Substitutions in a nanobody modelled against an Ignavibacteria T9SS sorting domain

The target is a T9SS type A sorting domain-containing protein from an Ignavibacteria bacterium, and the sequence used here may be just one domain of it.

Target sequence: MYQNYPNPFNPSTTIKFQISEFRNVSLKIYDVLGKEISTLVNEKLQPGTYQVTFDGSGFPSGVYFCRLTAGNFSSVRKMVLLK

The site is mostly strand surface, made up of Phe17, the stretch from Ser38 to Leu45, the stretch from Gly48 to Thr53, and Asp55. Loop residues Ser57, Gly58 and Phe59 lie at one edge. The binder is a 126-residue nanobody, numbered sequentially along its chain rather than by an antibody scheme.

Starting nanobody: QVQLQESGGGLVAAGGSLRLSCAASGNIAGYNALGWYRQAPGKERELVASIIRSGSANYADSVKGRFTISRDNAKNTVYLAMASLKPEDTAVYYCAAMNLLYNPDTGRYRGLVDYWGQGTQVTVSS

The predicted pose of the binder on its target:
């Protein structure tokens, strides 16, 4: 999973990732307390490159984390919402 | 927990116009797009148009230049202005709340729809 762009962001950022095998993919957004605030992807995906936008307009400025899970693979990136 | 309510469907002569509305209620903050799908008799539901909060819109090739999607973020409402209607546009039109997944290698969007409206019938007579 790539670092989100832009970062810091206001109010939207794009998350790019690659999937190497057909499998269930989860992409979730968490706040600093570990609370899940959004699920952007929860589907089986074919191999390929994907982009999805997180819209932060409904959330306060602060630090957020995006976690990509695909089979045994997991990746986390820190995102900064600055309104 | 999102509710979607469509309105504006009906019967129209070929070449005519209609404007669909969809009011979204509940917490839509977790979805990056609103949009319209349609399902003609005996066919699969297909994405017609989608729009993100910034106003960037995408259209199916079959409706480009004839349909316009817009949204009012203050009202959480999305609109589909349909012009130059053809009999092949006859379908049930569904409002959808989704996250758009984009494949930059193919240039294609896929809507990951979590919530559907109940649908509104559009019938275009010859």
């Amino acid at each position: 999973m790539y670092q989100n762009y832009p970062n810091p962001f206001n109010p939207s950022t794009t998350i790019k990732f690659q999937i190497s095998e057909f499998r269930n993919v989860s992409l979730k957004i968490y706040d600093v307390l570990g609370k899940e605030i959004s699920t952007l992807v929860n589907e089986k995906l074919q191999p390929g490159t994907y982009q999805v936008t997180f819209d932060g307009s409904g959330f306060p400025s602060g630090v957020y984390f995006c976690r990509l899970t695909a089979g045994n693979f997991s990746s986390v990136r820190k995102m900064v919402l600055l309104k | 927990q999102v509710q979607l309510q469509e309105s504006g469907g009906g019967l129209v002569a070929a070449g005519g116009s209609l404007r669909l509305s969809c009011a979204a209620s509940g917490n839509i903050a977790g979805y990056n797009a609103l949009g319209w799908y349609r399902q003609a008799p005996g066919k699969e539901r297909e994405l017609v148009a989608s729009i993100i909060r910034s106003g960037s819109a995408n259209y199916a090739d079959s409706v480009k230049g004839r349909f316009t999607i817009s949204r009012d973020n203050a009202k959480n409402t999305v609109y589909l202005a349909m012009a130059s209607l053809k009999p092949e546009d006859t379908a049930v039109y569904y409002c959808a709340a989704m996250n758009l997944l984009y494949n930059p290698d193919t240039g294609r969007y896929r809507g990951l729809v979590d919530y559907w409206g109940q649908g509104t019938q559009v019938t275009v007579s010859s």

Every structure and outcome below is a model's prediction, and none has been checked by experiment.

In the starting complex, the nanobody's CDR1 and CDR2 meet the target around Ser38, Thr53 and the Asp55 to Phe59 region, while CDR3 covers the rest of the site. Each design is made from the best one so far, the current lead, and is compared with it. The starting nanobody is the first lead.

1. For the variant carrying L100S, L101S and D105R in CDR3, binding to the target probably deteriorates sharply. In the lead, the binder's Leu101 rests against the target's Phe17, Leu45 and Tyr50, while Leu100 only grazes Gln51 and Val52, and Asp105 grazes Thr49. The variant yields no reliable bound structure. Serine is too small and polar to cover a hydrophobic patch as leucine does, which makes Leu101 a natural suspect, but three simultaneous substitutions cannot be told apart.

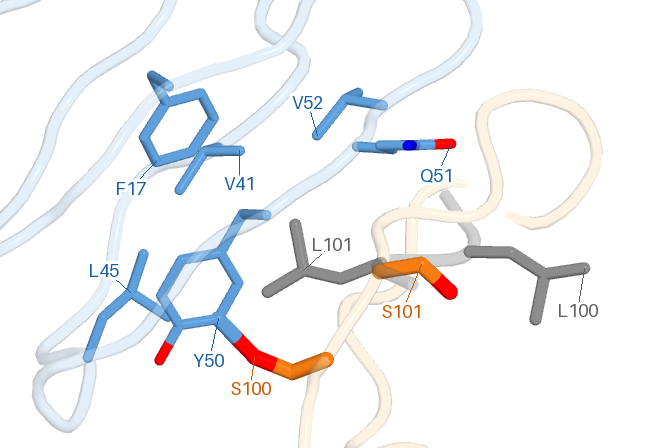
L101S and L100S near the target's Phe17, Leu45, Tyr50, Gln51 and Val52, with old side chains in gray, new ones in orange and target residues in blue. Only one of the repeated predictions is pictured each time, with dashes for its possible hydrogen bonds; the text goes by what most predictions agree on, which may be fewer bonds.

2. The combination of Y102I, D105G and R110L, all in CDR3, seems to hurt. The binder's Tyr102 normally lies against the target's Gln51 and shares a backbone hydrogen bond with it, and Arg110 forms a salt bridge with Glu43. Leucine cannot pair with that charge, and glycine at the barely engaged position 105 may loosen the loop. The model cannot place this variant with confidence, so these remain possible explanations.

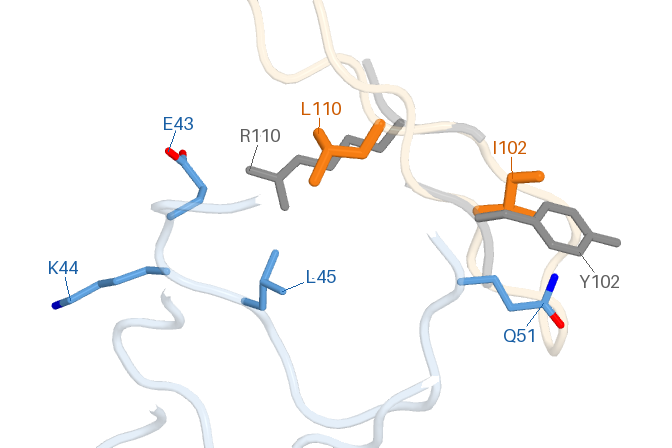
Y102I and R110L with the target's Glu43, Lys44, Leu45 and Gln51.

3. Under S56R in CDR2, the interface is predicted to become neither stronger nor weaker. Neither the binder's serine nor the arginine replacing it keeps a steady contact with the target. The added length and positive charge apparently find no partner, and the lead stays as it is.

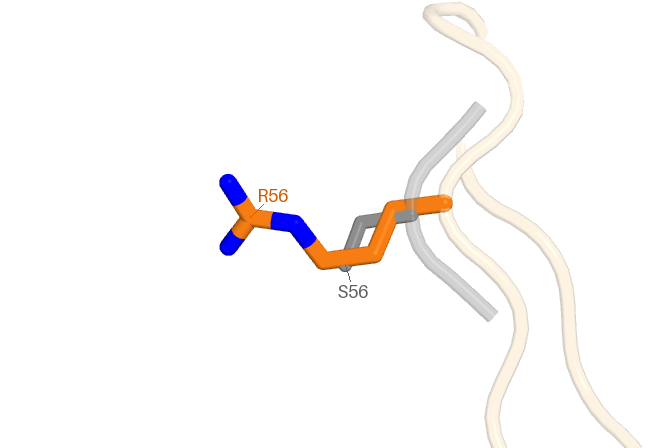
S56R, with no target residue near enough to be drawn.

4. The L100Y variant is expected to bind the target less strongly than the current lead. Leu100 in CDR3 makes only a glancing contact with the target's Gln51 and Val52, yet with tyrosine there the model finds no dependable binding arrangement. That light contact hardly explains the loss. Leucine may instead help shape its own loop in a way that a larger, flat ring cannot.

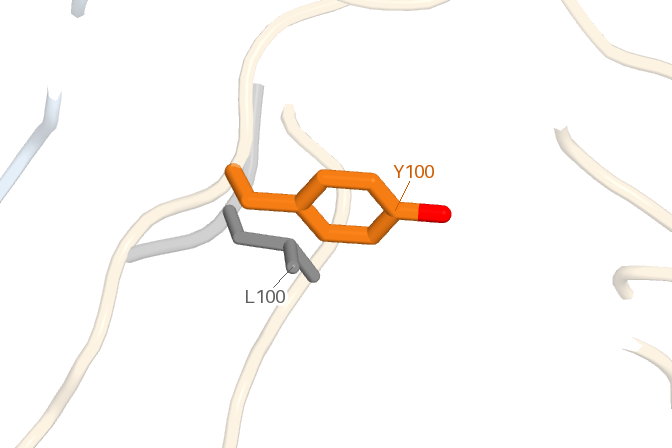
L100Y, with no target residue within drawing range.

5. Under A29R in CDR1, the predicted affinity barely moves. The binder's alanine sits against the target's Phe59, whereas arginine lies against Gly58 and hydrogen-bonds to its backbone. One contact is exchanged for another, seemingly of similar value, and the substitution is not carried forward.

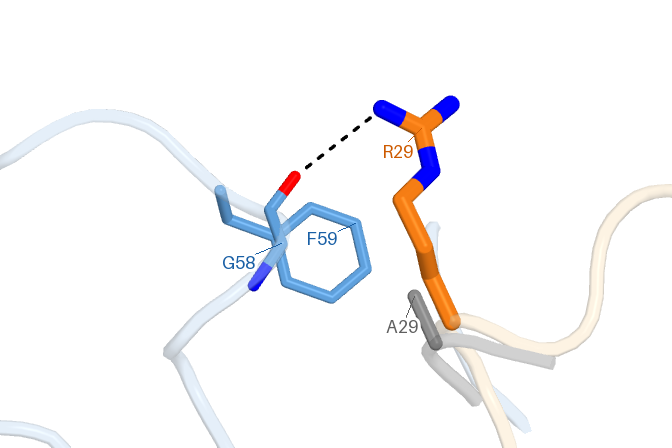
A29R beside the target's Gly58 and Phe59.

6. With L100I, D105E and L112Q in CDR3, binding probably weakens. The binder's Leu112 had been resting on the target's Val41, a nonpolar contact for which glutamine's amide is a poor chemical match. The other two positions had only brushed the target, though isoleucine moves the branch point at 100 closer to the backbone and glutamate lengthens the acid at 105. No trustworthy complex emerges, and the loss cannot be assigned to any one of the three.

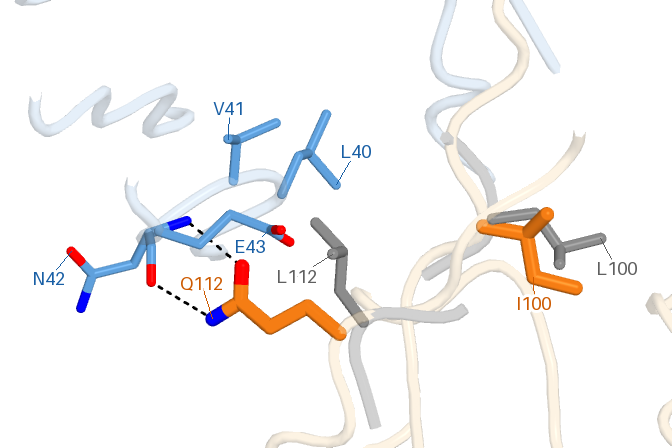
L112Q and L100I with the target's Leu40, Val41, Asn42 and Glu43.

7. The R110S substitution in CDR3 seems to weaken binding. The binder's Arg110 forms the salt bridge with the target's Glu43, and serine has neither the reach nor the charge to replace it. The variant's position on the target becomes uncertain. This result isolates a position also changed in design 2, and both are consistent with the charge pair being useful.

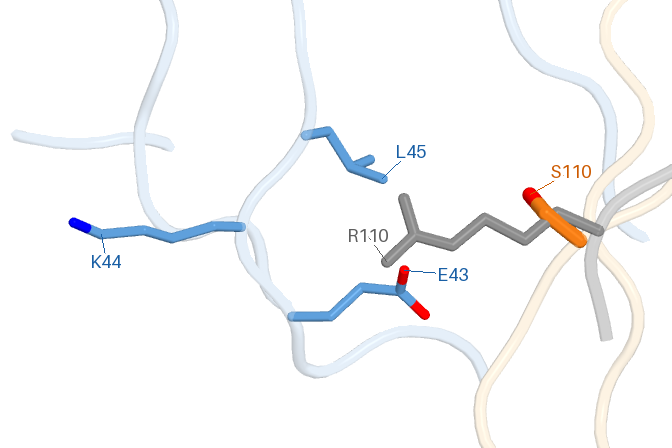
R110S near the target's Glu43, Lys44 and Leu45.

8. Under A33G in CDR1, the modelled interface becomes weaker. The binder's Ala33 has no steady contact with the target, yet the glycine variant gives no convincing complex, so contacts do not account for this result. Removing the methyl group might make the backbone more flexible or leave a small gap within the nanobody.

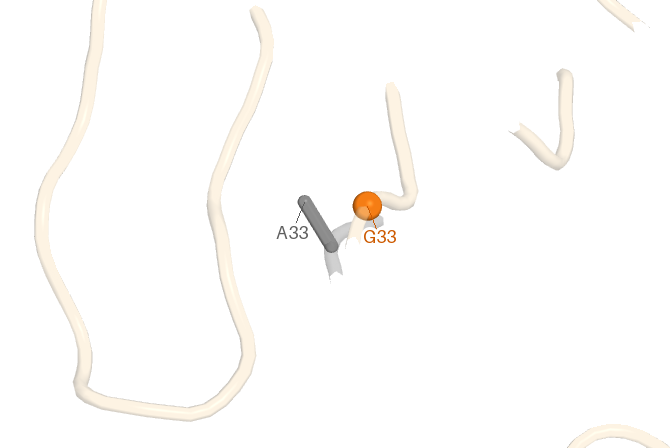
A33G, with no target residue close enough to appear.

9. The Y102F variant is predicted to bind about as strongly as the current lead. Phenylalanine at this CDR3 position keeps both the backbone hydrogen bond and the packing against the target's Gln51. Tyrosine's hydroxyl therefore looks dispensable, with the ring and main chain presumably doing the work. With nothing gained, the lead keeps Tyr102.

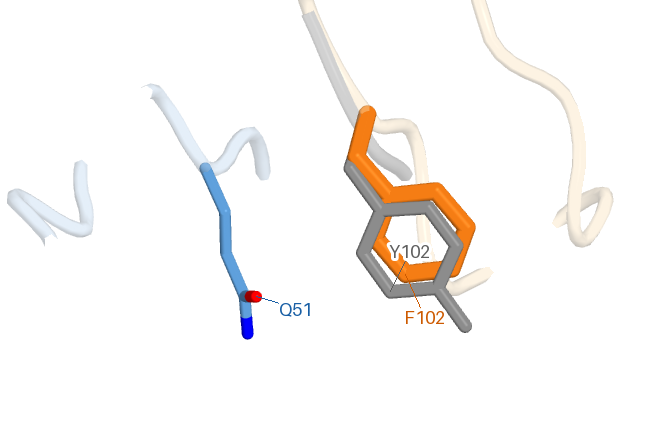
Y102F against the target's Gln51.

10. Under L100G, the computed affinity falls steeply. The binder loses the side chain that skimmed the target's Gln51 and Val52, and no bound arrangement can be trusted. The penalty is out of proportion to that contact. Since position 100 lies between Asn99 and Leu101, which both engage the target, a flexible glycine could unsettle its neighbours in CDR3.

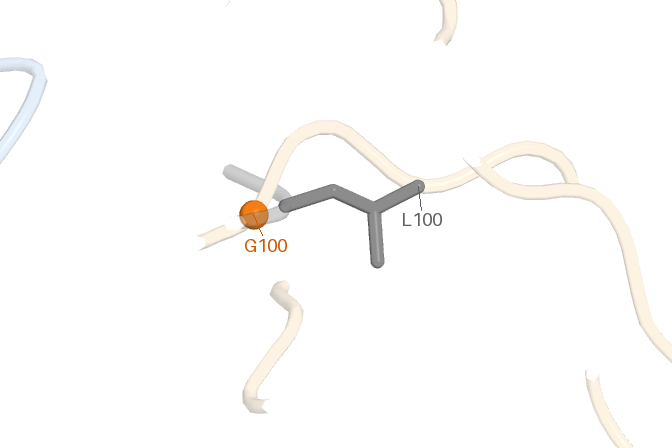
L100G, shown without target residues because none is near enough.

11. For the L100N variant, binding probably deteriorates a great deal. Asparagine is close to leucine in size but polar, and the faint contact with the target's Gln51 and Val52 again gives way to an unreliable complex. Every design with a small or polar residue here suffers a large loss, while those with tyrosine or isoleucine lose less. Although the serine and isoleucine designs carry other substitutions, the pattern suggests a need for both nonpolar bulk and leucine's particular shape.

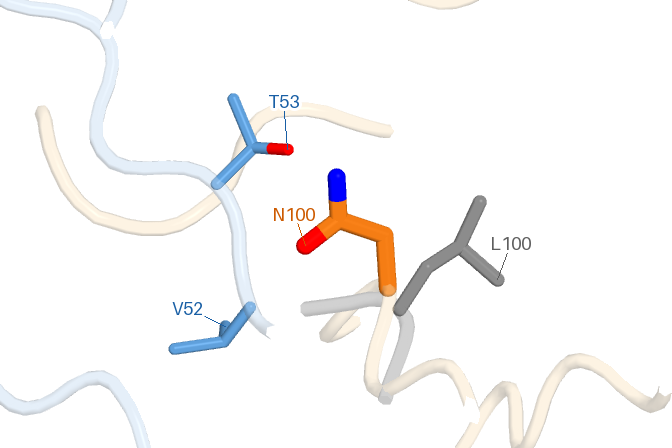
L100N near the target's Val52 and Thr53.

12. The N32G substitution in CDR1 seems to make little difference. The binder's asparagine hydrogen-bonds to the backbone of the target's Thr53, while glycine gives up that bond and just brushes Asp55. The bond may be worth little, perhaps because water can satisfy the same groups. The lead retains Asn32.

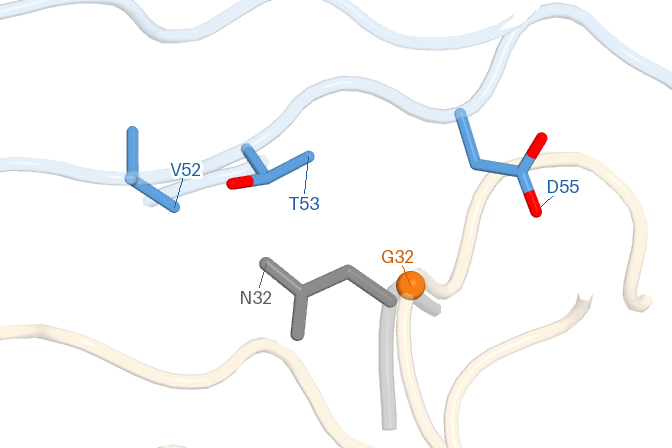
N32G with the target's Val52, Thr53 and Asp55.

13. Under N32Y, R53L and N103H, one in each CDR, the interface is expected to become weaker. In the lead, Asn32 bonds to the target's Thr53 backbone, Arg53 lies against Asp55 and Ser57 with a salt bridge to Asp55, and Asn103 scarcely reaches Thr49. The variant cannot be positioned reliably. Design 12 suggests that losing the Asn32 bond is tolerable, leaving tyrosine's bulk, the lost charge and the new histidine as unseparated candidates.

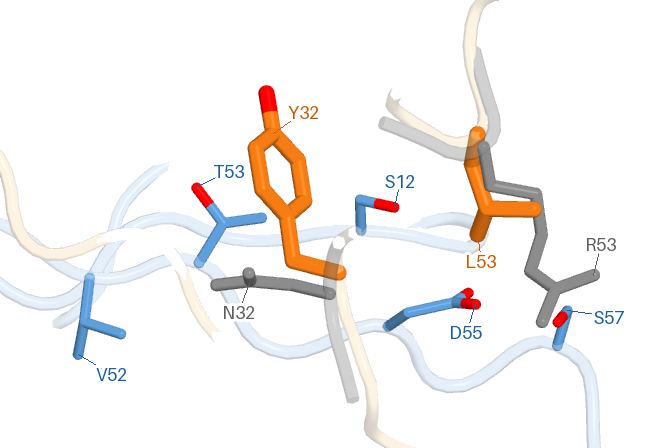
R53L and N32Y with the target's Ser12, Val52, Thr53, Asp55 and Ser57.

14. The variant with L34M in CDR1 and M98F and N99Q in CDR3 is predicted to bind far less strongly than the current lead. Only Asn99 had steady target contacts, hydrogen-bonding to the backbone of Thr39 and resting on Leu40. Glutamine's extra methylene could misplace the amide, while the other two substitutions could disturb the nanobody's own packing. There is no credible complex to inspect, and the causes cannot be separated.

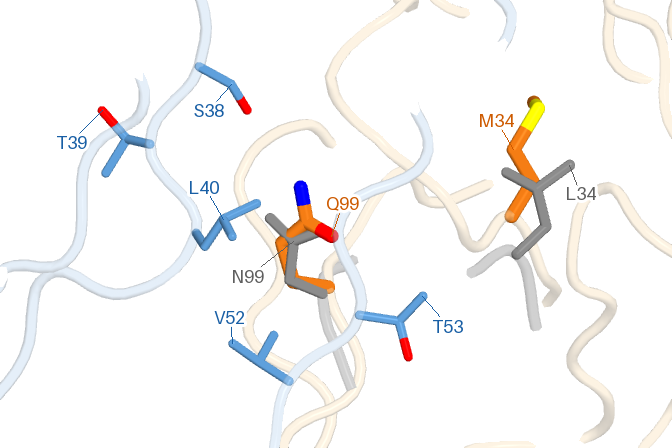
N99Q and L34M with the target's Ser38, Thr39, Leu40, Val52 and Thr53.

15. Under S54R in CDR2 with P104V and L112M in CDR3, the predicted affinity rises. The binder's Pro104 only rested on the target's Thr49, but valine packs against both Thr49 and Gln51 and forms a backbone hydrogen bond with Thr49. Unlike proline, valine has a backbone NH and suits an extended strand, which may let CDR3 align better with the target. Nearby, Asp105 gains a hydrogen bond to the Thr49 backbone, Asn103 settles on Tyr50 and Leu101 also reaches Val41. Met112 trades leucine's contact with Val41 for a light touch on Glu43, and position 54 has no steady contact before or after. P104V offers the most plausible explanation, but it is not isolated. All three substitutions are carried into the new lead.

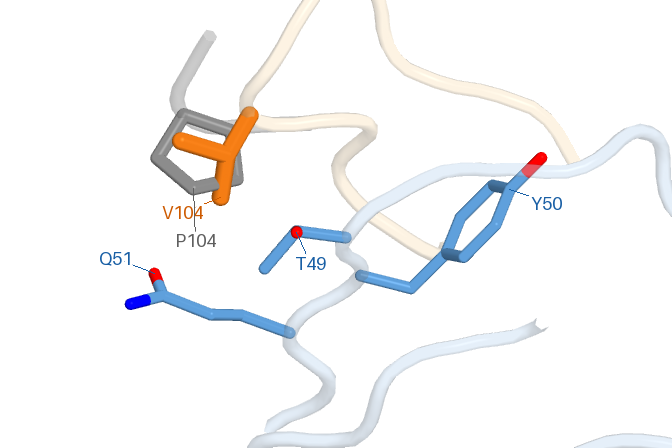
P104V alongside the target's Thr49, Tyr50 and Gln51.

16. For the Y31T variant, binding probably improves. The binder's Tyr31 in CDR1 has no steady target contact, and threonine only grazes Asp55, which is too little to explain the gain. A smaller side chain may let the loop sit more comfortably. This design becomes the current lead.

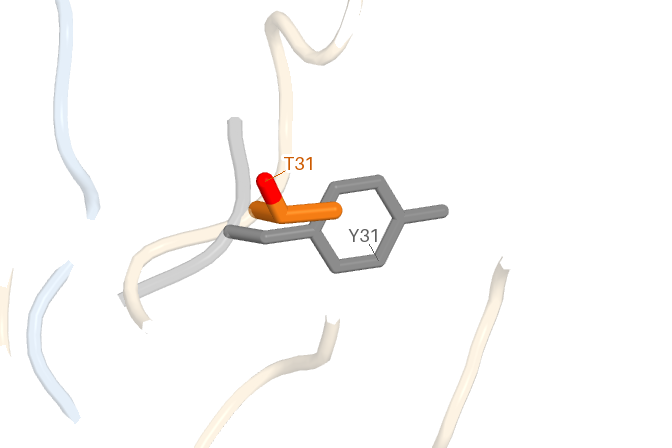
Y31T, with no target residue close enough to be shown.

17. The R54S substitution, which restores the original CDR2 residue, seems to help. In the current lead's model, Arg54 has come to rest on the target's Pro11, whereas serine makes no steady contact. With serine, the binder's Arg53 gains packing on Ser57, and Arg110 gains packing on Glu43. The long side chain may have hindered the fit, which suggests that design 15 improved despite S54R. The serine is kept.

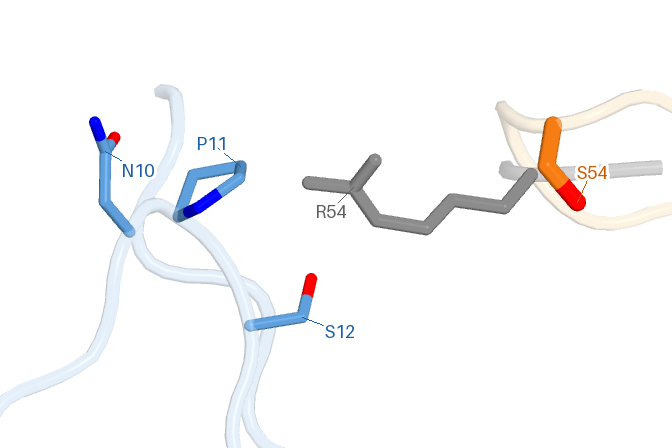
R54S near the target's Asn10, Pro11 and Ser12.

The best design overall is design 17, which differs from the start by Y31T, P104V and L112M. It is predicted to bind much better than the starting nanobody, although confidence in its modelled interface is only moderate.

Final nanobody: QVQLQESGGGLVAAGGSLRLSCAASGNIAGTNALGWYRQAPGKERELVASIIRSGSANYADSVKGRFTISRDNAKNTVYLAMASLKPEDTAVYYCAAMNLLYNVDTGRYRGMVDYWGQGTQVTVSS

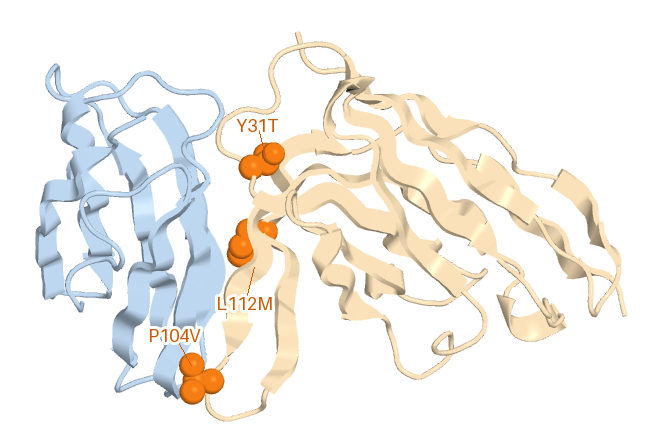
The whole final complex, with the target in pale blue, the binder in pale orange and the side chains that differ from the start as orange spheres.

For this target, the predictions favor a CDR3 that runs along the Thr49 to Gln51 strand, with backbone hydrogen bonds from binder positions 102 and 104. Either tyrosine or phenylalanine serves at 102, and the best design has valine rather than proline at 104, flanked by Asn103 and Asp105 contacting the same strand. It also places Leu101 on the target's Phe17, Val41, Leu45 and Tyr50, Met112 on Val41 and Glu43, and Asn99 on Thr39 and Leu40, though none of these residues is tested alone. The long, positive Arg110 is favored opposite Glu43.

Around the edge, the binder's Ala29 meets Gly58 and Phe59, Gly30 bonds through its backbone to Ser38, and Arg53 rests on Ser57 without its original salt bridge to Asp55. The models prefer small polar residues at 31 and 54, and gain nothing from arginine at 29 or 56. They disfavor shortening Arg110 to serine, putting glycine at 33 and every tested replacement of Leu100, the last two being positions that matter despite little or no contact with the target.